Student: What surface does the binder cover on this target, a cupin domain-containing protein from Actinomycetes?

Target sequence: MHHPGYDIHHDPLFTTLQTMDLRALADRVDHPWHNQTLTRVGDVLIRLGVMQGEYHWHAHAGQDEFFLVLDGLFRIELDGADTVELRPWQGFTVPARMRHRPVAPVRSTVVMIERADVTPTGD

Starting nanobody: QVQLQESGGGLVQPGGSLRLSCAASGRTKIFLLMGWFRQAPGKGREFVASIGYGGGITDYTDSVKGRFTISRDNAKNTMYLQMNNLKPEDTATYYCARPKVVSYDLREENIDHWGQGTQVTVSS

Predicted complex (target, then binder):
């Protein structure tokens, strides 16, 4: 666990041919900032976030990150750009290398899609 | 501290054309959503058109659809409104606007900065 203020689960919870119920998974979460890898589709990971509060500023060196809100209200502060605010059924892609900070003013359920990490160069 | 500078207003006959410009500058370099509002004498301010960062997602109020075209040049941080087939009811002060926090649509209550406005007068 590299982020003691966050509850992050890196291993996919589901394989192919398994039905998942994201509402049921989200309803069981009792941590303020939960991130669960759901499944892998090729070289892409699909993750579930159940979140309230603020994340830290960060960037992803080699990958875009897509956010889709299922419930709540979710903001993404972006370095050098307007802040985006997402309501349920709204999505947004943060491009690689753009520093950003997710903010969930209320408990929010979010799907995140990004490439699986490859061995970092020079980290 | 965003600055919005409008230009291109004027007096035009019905059926004529004008092109409005809004140059944006300041600390923010990437404007995710921008748009135009207008205010006719004795009326409230109303939405005219909006455009997203990529330029492909646009929205227009019904009365201007097919006559007005919004566009933007991200390299110049400038938004444009091409107004064709102008009618007397298009007479108004036109304002460019941007929200500080961008949602899917451009709403007047989300605007944190307005331009000074440019007058468009369509004389009958």
């Amino acid at each position: 666990m590299h982020h003691p203020g966050y509850d992050i689960h890196h291993d996919p919870l589901f394989t192919t041919l398994q039905t998942m119920d994201l509402r049921a998974l989200a309803d069981r979460v009792d941590h303020p900032w939960h991130n669960q890898t759901l499944t892998r589709v090729g070289d892409v990971l699909i993750r579930l976030g159940v979140m309230q509060g603020e994340y830290h500023w960060h960037a992803h060196a080699g990958q875009d990150e897509f956010f889709l809100v299922l419930d709540g209200l979710f903001r993404i502060e972006l370095d050098g750009a307007d802040t985006v605010e997402l309501r349920p059924w709204q999505g947004f892609t943060v491009p690689a290398r753009m520093r950003h900070r997710p903010v969930a003013p209320v408990r929010s359920t979010v799907v995140m899609i990004e490439r699986a990490d490859v061995t970092p160069t020079g980290d | 501290q965003v600055q919005l500078q409008e230009s291109g207003g004027g007096l035009v006959q019905p059926g004529g054309s004008l092109r409005l410009s809004c140059a944006a500058s300041g600390r923010t370099k990437i404007f995710l959503l921008m748009g135009w509002f207008r205010q006719a004498p004795g009326k409230g301010r109303e939405f005219v058109a909006s455009i997203g960062y990529g330029g492909g997602i646009t929205d227009y109020t019904d009365s201007v659809k097919g006559r007005f075209t919004i566009s933007r040049d991200n390299a110049k941080n400038t938004m444009y409104l091409q107004m064709n087939n102008l009618k007397p009811e298009d007479t108004a002060t036109y304002y460019c606007a941007r929200p500080k926090v961008v949602s899917y649509d451009l709403r007047e209550e989300n605007i944190d900065h307005w331009g000074q406005g440019t007058q468009v007068t369509v004389s009958s």

Tutor: It covers the target's loop from G80 to T83, the strand that follows, and nearby F92. The binder's CDR1 meets the loop, while in CDR3, R98 forms a salt bridge with target D82 and V102 makes backbone hydrogen bonds with target T83 and E85. Numbering is sequential along each chain, not by an antibody scheme. All structures and outcomes here are computed, not measured, and real binding may differ.

Student: What does I30S+F31R do in the binder's CDR1? I30 rests against target A81 and bonds backbone to backbone with G80 and D82, while F31 grazes D82.

Tutor: This mutant is predicted to bind far worse than the starting design, which remains our reference, the best so far. It cannot be placed reliably on the target. Losing hydrophobic bulk may unsettle CDR1, but neither change can be singled out.

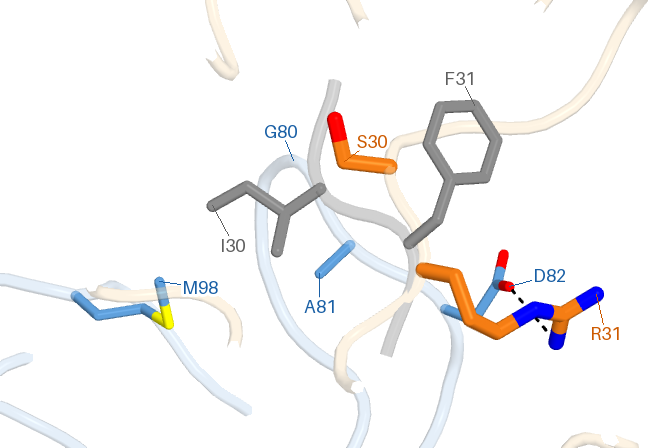
I30S+F31R near target G80, A81, D82 and M98, with old side chains gray, new ones orange and target residues blue. These views use one predicted model apiece and draw its polar contacts as dashes; the description keeps to bonds found in a majority of the models.

Student: And K100R+V101I in CDR3? K100 brushes target D82 and T83, and V101 lies against T83 and E85.

Tutor: It ranks about the same, so the reference stays. R100 has no lasting target contact, and I101 keeps valine's partners, as suits a similar branched side chain.

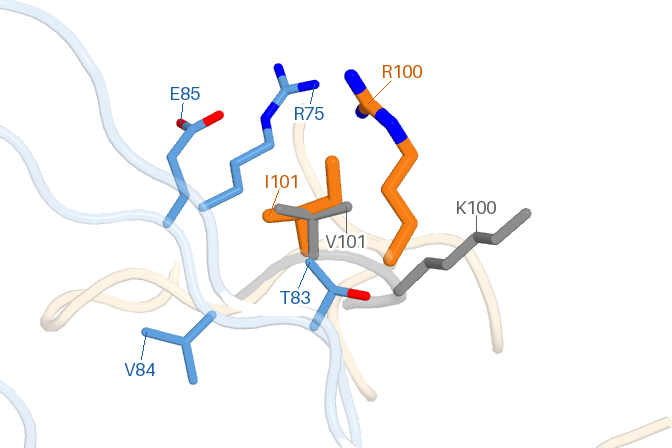
K100R+V101I with target R75, T83, V84 and E85.

Student: What about P99G+Y104F? In CDR3, P99 only skims target D82, and Y104 skims target Q90.

Tutor: The predicted effect is strongly negative, and no dependable binding position emerges. Glycine may loosen a loop that proline stiffens, or the tyrosine hydroxyl may matter.

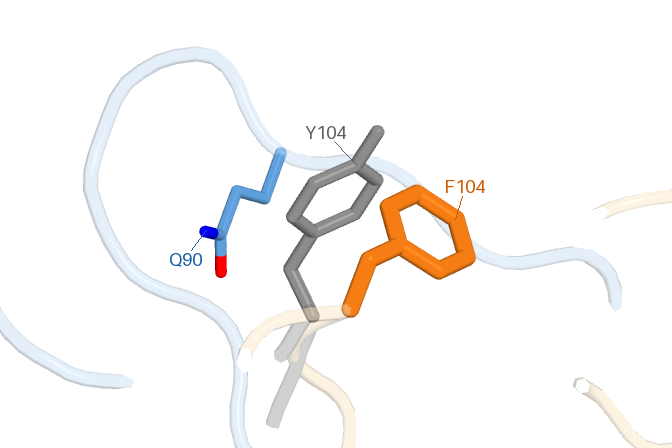
Y104F near target Q90, with the mutant overlaid on the reference pose.

Student: Suppose P99 changes along with V101, which contacts target T83 and E85, in P99E+V101M?

Tutor: That ranks far lower, with no trustworthy placement. Both mutants lacking P99 fare badly, consistent with proline shaping CDR3, though each carries another change. Glutamate might also repel target D82.

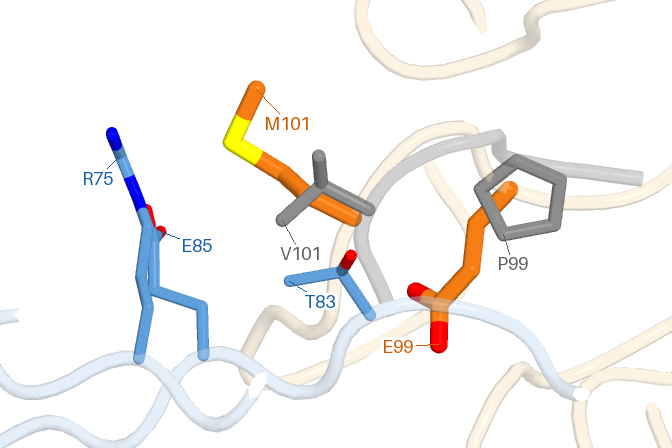
P99E+V101M overlaid on the reference pose, with target R75, T83 and E85.

Student: How does V101I+S103T fare? V101 leans on target T83 and E85, while S103 hardly reaches E85.

Tutor: It is predicted to bind better and becomes the reference. I101 keeps the same partners, and T103 now sits against E85. Threonine's extra methyl plausibly improves the fit along the strand, although S103T never appears alone.

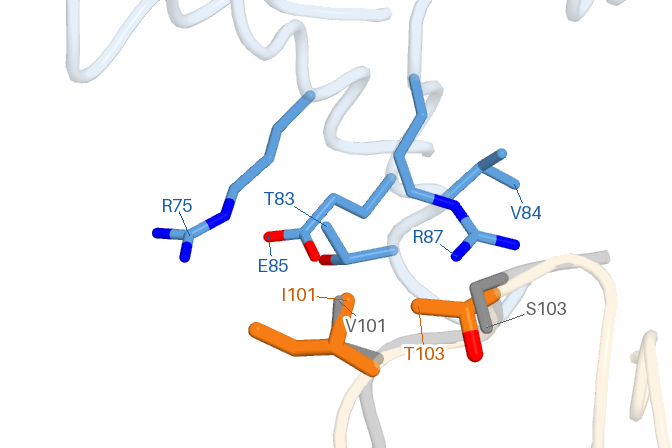
V101I+S103T with target R75, T83, V84, E85 and R87.

Student: What of I101Q+V102L? I101 touches target T83 and E85, while V102 bonds with their backbone and rests on D82.

Tutor: This mutant is predicted to bind much more weakly, and its position is uncertain. Both changes remove beta-branching, a fork next to the backbone that favors an extended chain, so pairing with the target's strand may suffer.

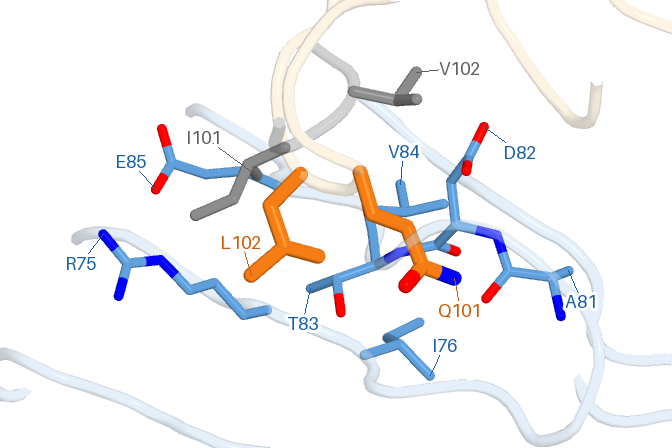
I101Q+V102L overlaid on the reference pose, with target R75, I76 and A81 through E85.

Student: And K100R+D112G? Neither CDR3 residue keeps steady contact with the target in this reference.

Tutor: It ranks higher, and both changes carry forward. R100 just brushes target T83, and G112 makes no lasting contact. Elsewhere, binder V102 gains contact with target V84, while I30 loses its backbone bond to D82. CDR3 may settle differently, but the contacts don't clearly explain the gain.

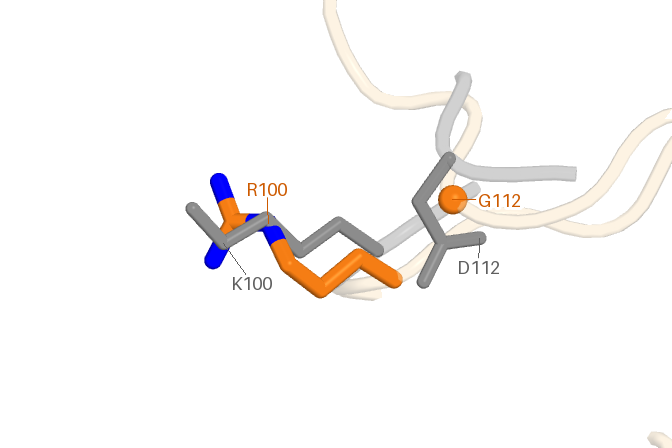
K100R+D112G, with no target residue close enough to draw.

Student: What happens with L32M+I101R? In CDR1, L32 nestles against target A81, D82 and F92, with a backbone hydrogen bond to D82. I101 contacts target E85.

Tutor: It is predicted to bind far worse. M32 trades contact with A81 for V84. R101 still meets E85 but also lies against target R75, so repulsion between positive charges may contribute.

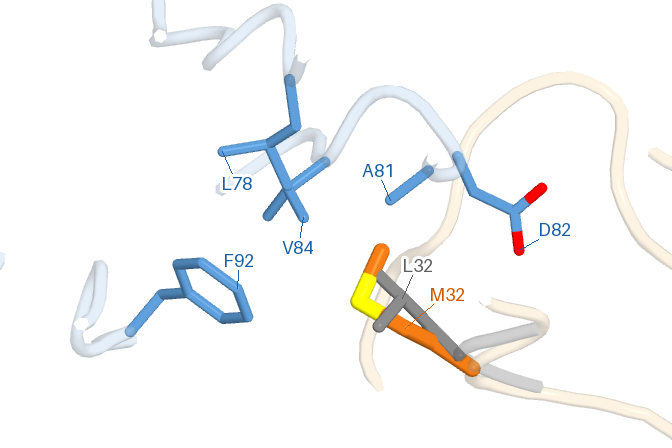
L32M with target L78, A81, D82, V84 and F92.

Student: How about K29R+V102N? K29, in CDR1, has a backbone bond with target G80. V102 touches target D82 and V84 besides pairing with the backbone.

Tutor: The predicted effect is negative. R29 gains a salt bridge with D82 but loses the G80 bond. N102 keeps the backbone bonds and V84 but leaves D82, and binder L32 loses target F92. The new charge pair apparently cannot offset those losses.

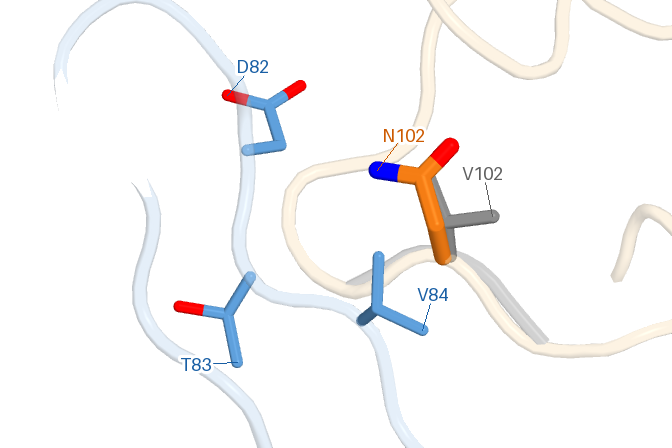
V102N with target D82, T83 and V84.

Student: What does L32K+I101F do, given that L32 contacts target A81, D82 and F92, and I101 contacts E85?

Tutor: It ranks far lower, with no reliable complex to inspect. Lysine would bring charge into a partly hydrophobic patch, and phenylalanine may be too bulky at 101. Either could be responsible.

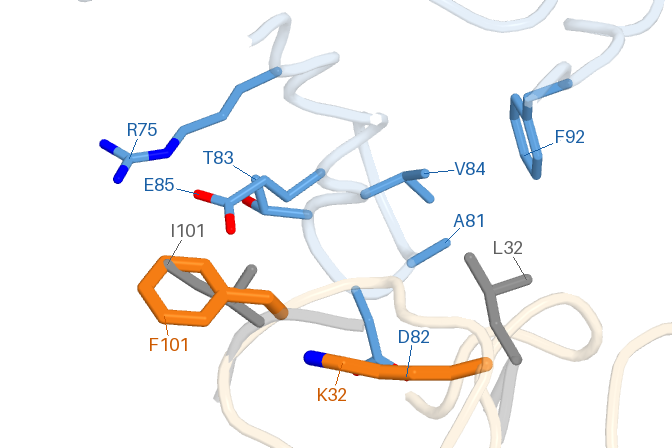
L32K+I101F overlaid on the reference pose, with target R75, A81 through E85, and F92.

Student: And F31I alone? That CDR1 residue makes only glancing contact with target D82.

Tutor: The mutant is predicted to bind more tightly and is the new reference. I31 still only grazes D82, but binder K29 now lies against target G80 and A81, giving up its backbone bond to G80. The benefit may be indirect, through the shape of CDR1.

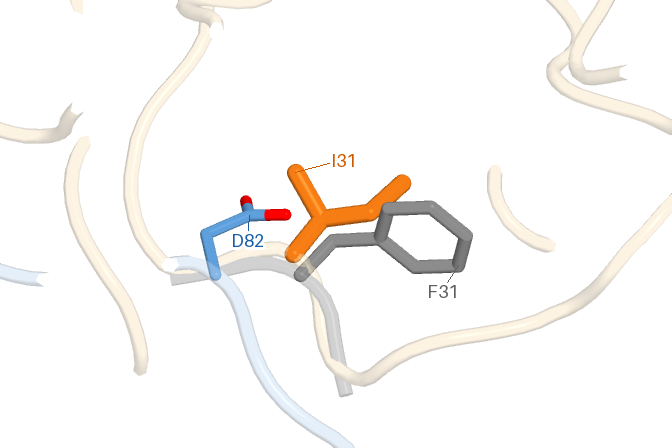
F31I beside target D82.

Student: What about L32F+I101M? L32 still sits against target A81, D82 and F92, and I101 against E85.

Tutor: The predicted effect is large and negative. Yet F32 adds target L78 and V84 and a backbone bond to D82, while M101 adds target R75 and T83. The contacts alone don't explain the drop, though larger side chains might strain the fit.

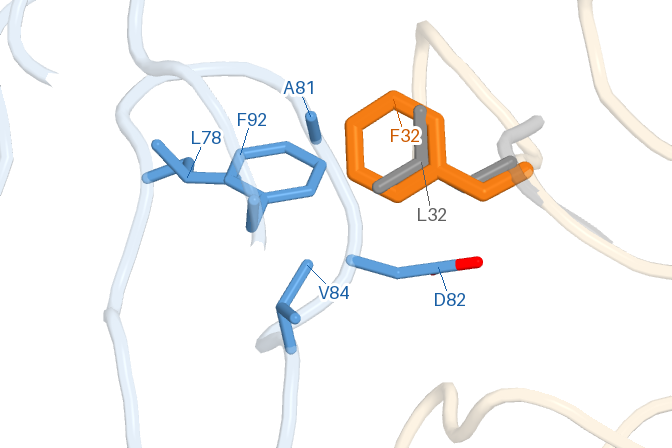
L32F with target L78, A81, D82, V84 and F92.

Student: How does V102I do? V102 touches target D82 and V84 and bonds with the backbone of T83 and E85.

Tutor: It is predicted to bind much more weakly. I102 keeps all those interactions and also presses on T83, so no lost contact accounts for this. Isoleucine is beta-branched too, which suggests that size matters here and the space suits valine.

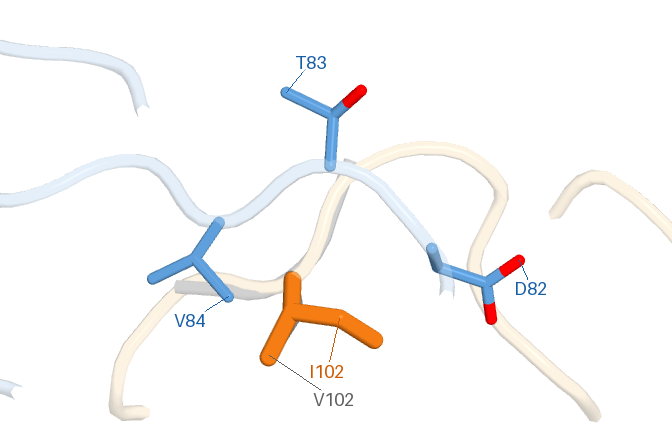
V102I with target D82, T83 and V84.

Student: And L32K by itself, replacing the leucine that meets target A81, D82 and F92?

Tutor: It ranks far lower and cannot be positioned with confidence, so this change is harmful on its own. Despite the acidic D82 nearby, the patch by F92 probably needs an uncharged, hydrophobic partner.

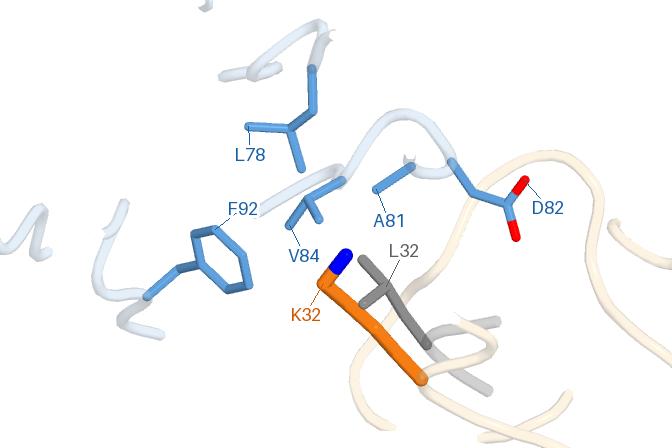
L32K with target L78, A81, D82, V84 and F92.

Student: What about I31T+L32K? I31 skims target D82, and L32 has those same partners.

Tutor: This mutant is predicted to bind far worse, again without a dependable placement. L32K is enough to explain that, and threonine at 31 brings no evident rescue.

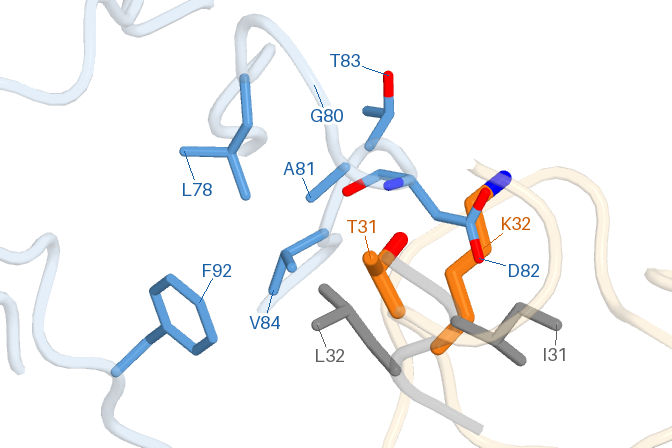
I31T+L32K overlaid on the reference pose, with target L78, G80 through V84, and F92.

Student: Which design comes out best overall?

Tutor: The one carrying F31I+K100R+V101I+S103T+D112G. It is predicted to bind far better than the start, and its interface is modelled with confidence.

Its sequence: QVQLQESGGGLVQPGGSLRLSCAASGRTKIILLMGWFRQAPGKGREFVASIGYGGGITDYTDSVKGRFTISRDNAKNTMYLQMNNLKPEDTATYYCARPRIVTYDLREENIGHWGQGTQVTVSS

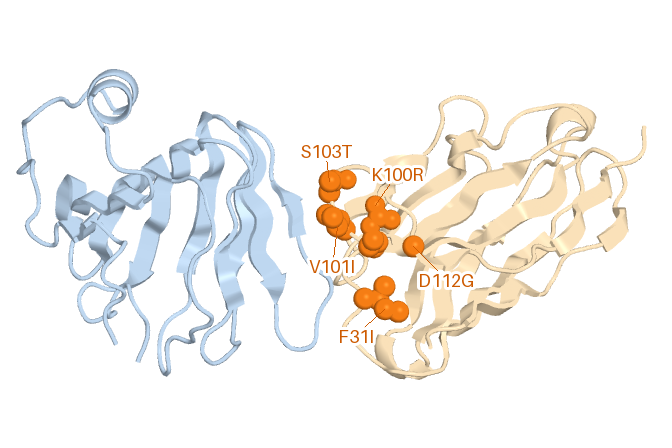
The whole final complex, with the target pale blue, the binder pale orange and side chains that differ from the start as orange spheres.

Student: So what does this target want from a binder?

Tutor: The predictions favor backbone pairing supported by compact side chains. In the binder's CDR3, V102 bonds with target T83 and E85 and fits against D82 and V84, and even isoleucine is a poor substitute. Beta-branched I101 and T103 flank it against E85. Binder R98 supplies a positive partner for target D82, though no mutant tests it.

In CDR1, K29 and I30 cover target G80 and A81, position 31 does better with isoleucine than phenylalanine, and L32 offers a medium-sized hydrophobic side chain to target F92.

The clearest things to avoid are lysine at 32 and extra bulk at 102. With less certainty, because the changes come in pairs, the predictions also disfavor replacing P99, putting methionine or phenylalanine at 32, and placing long or aromatic side chains at 101, including arginine near target R75. An extra contact or salt bridge does not by itself improve predicted binding on this surface.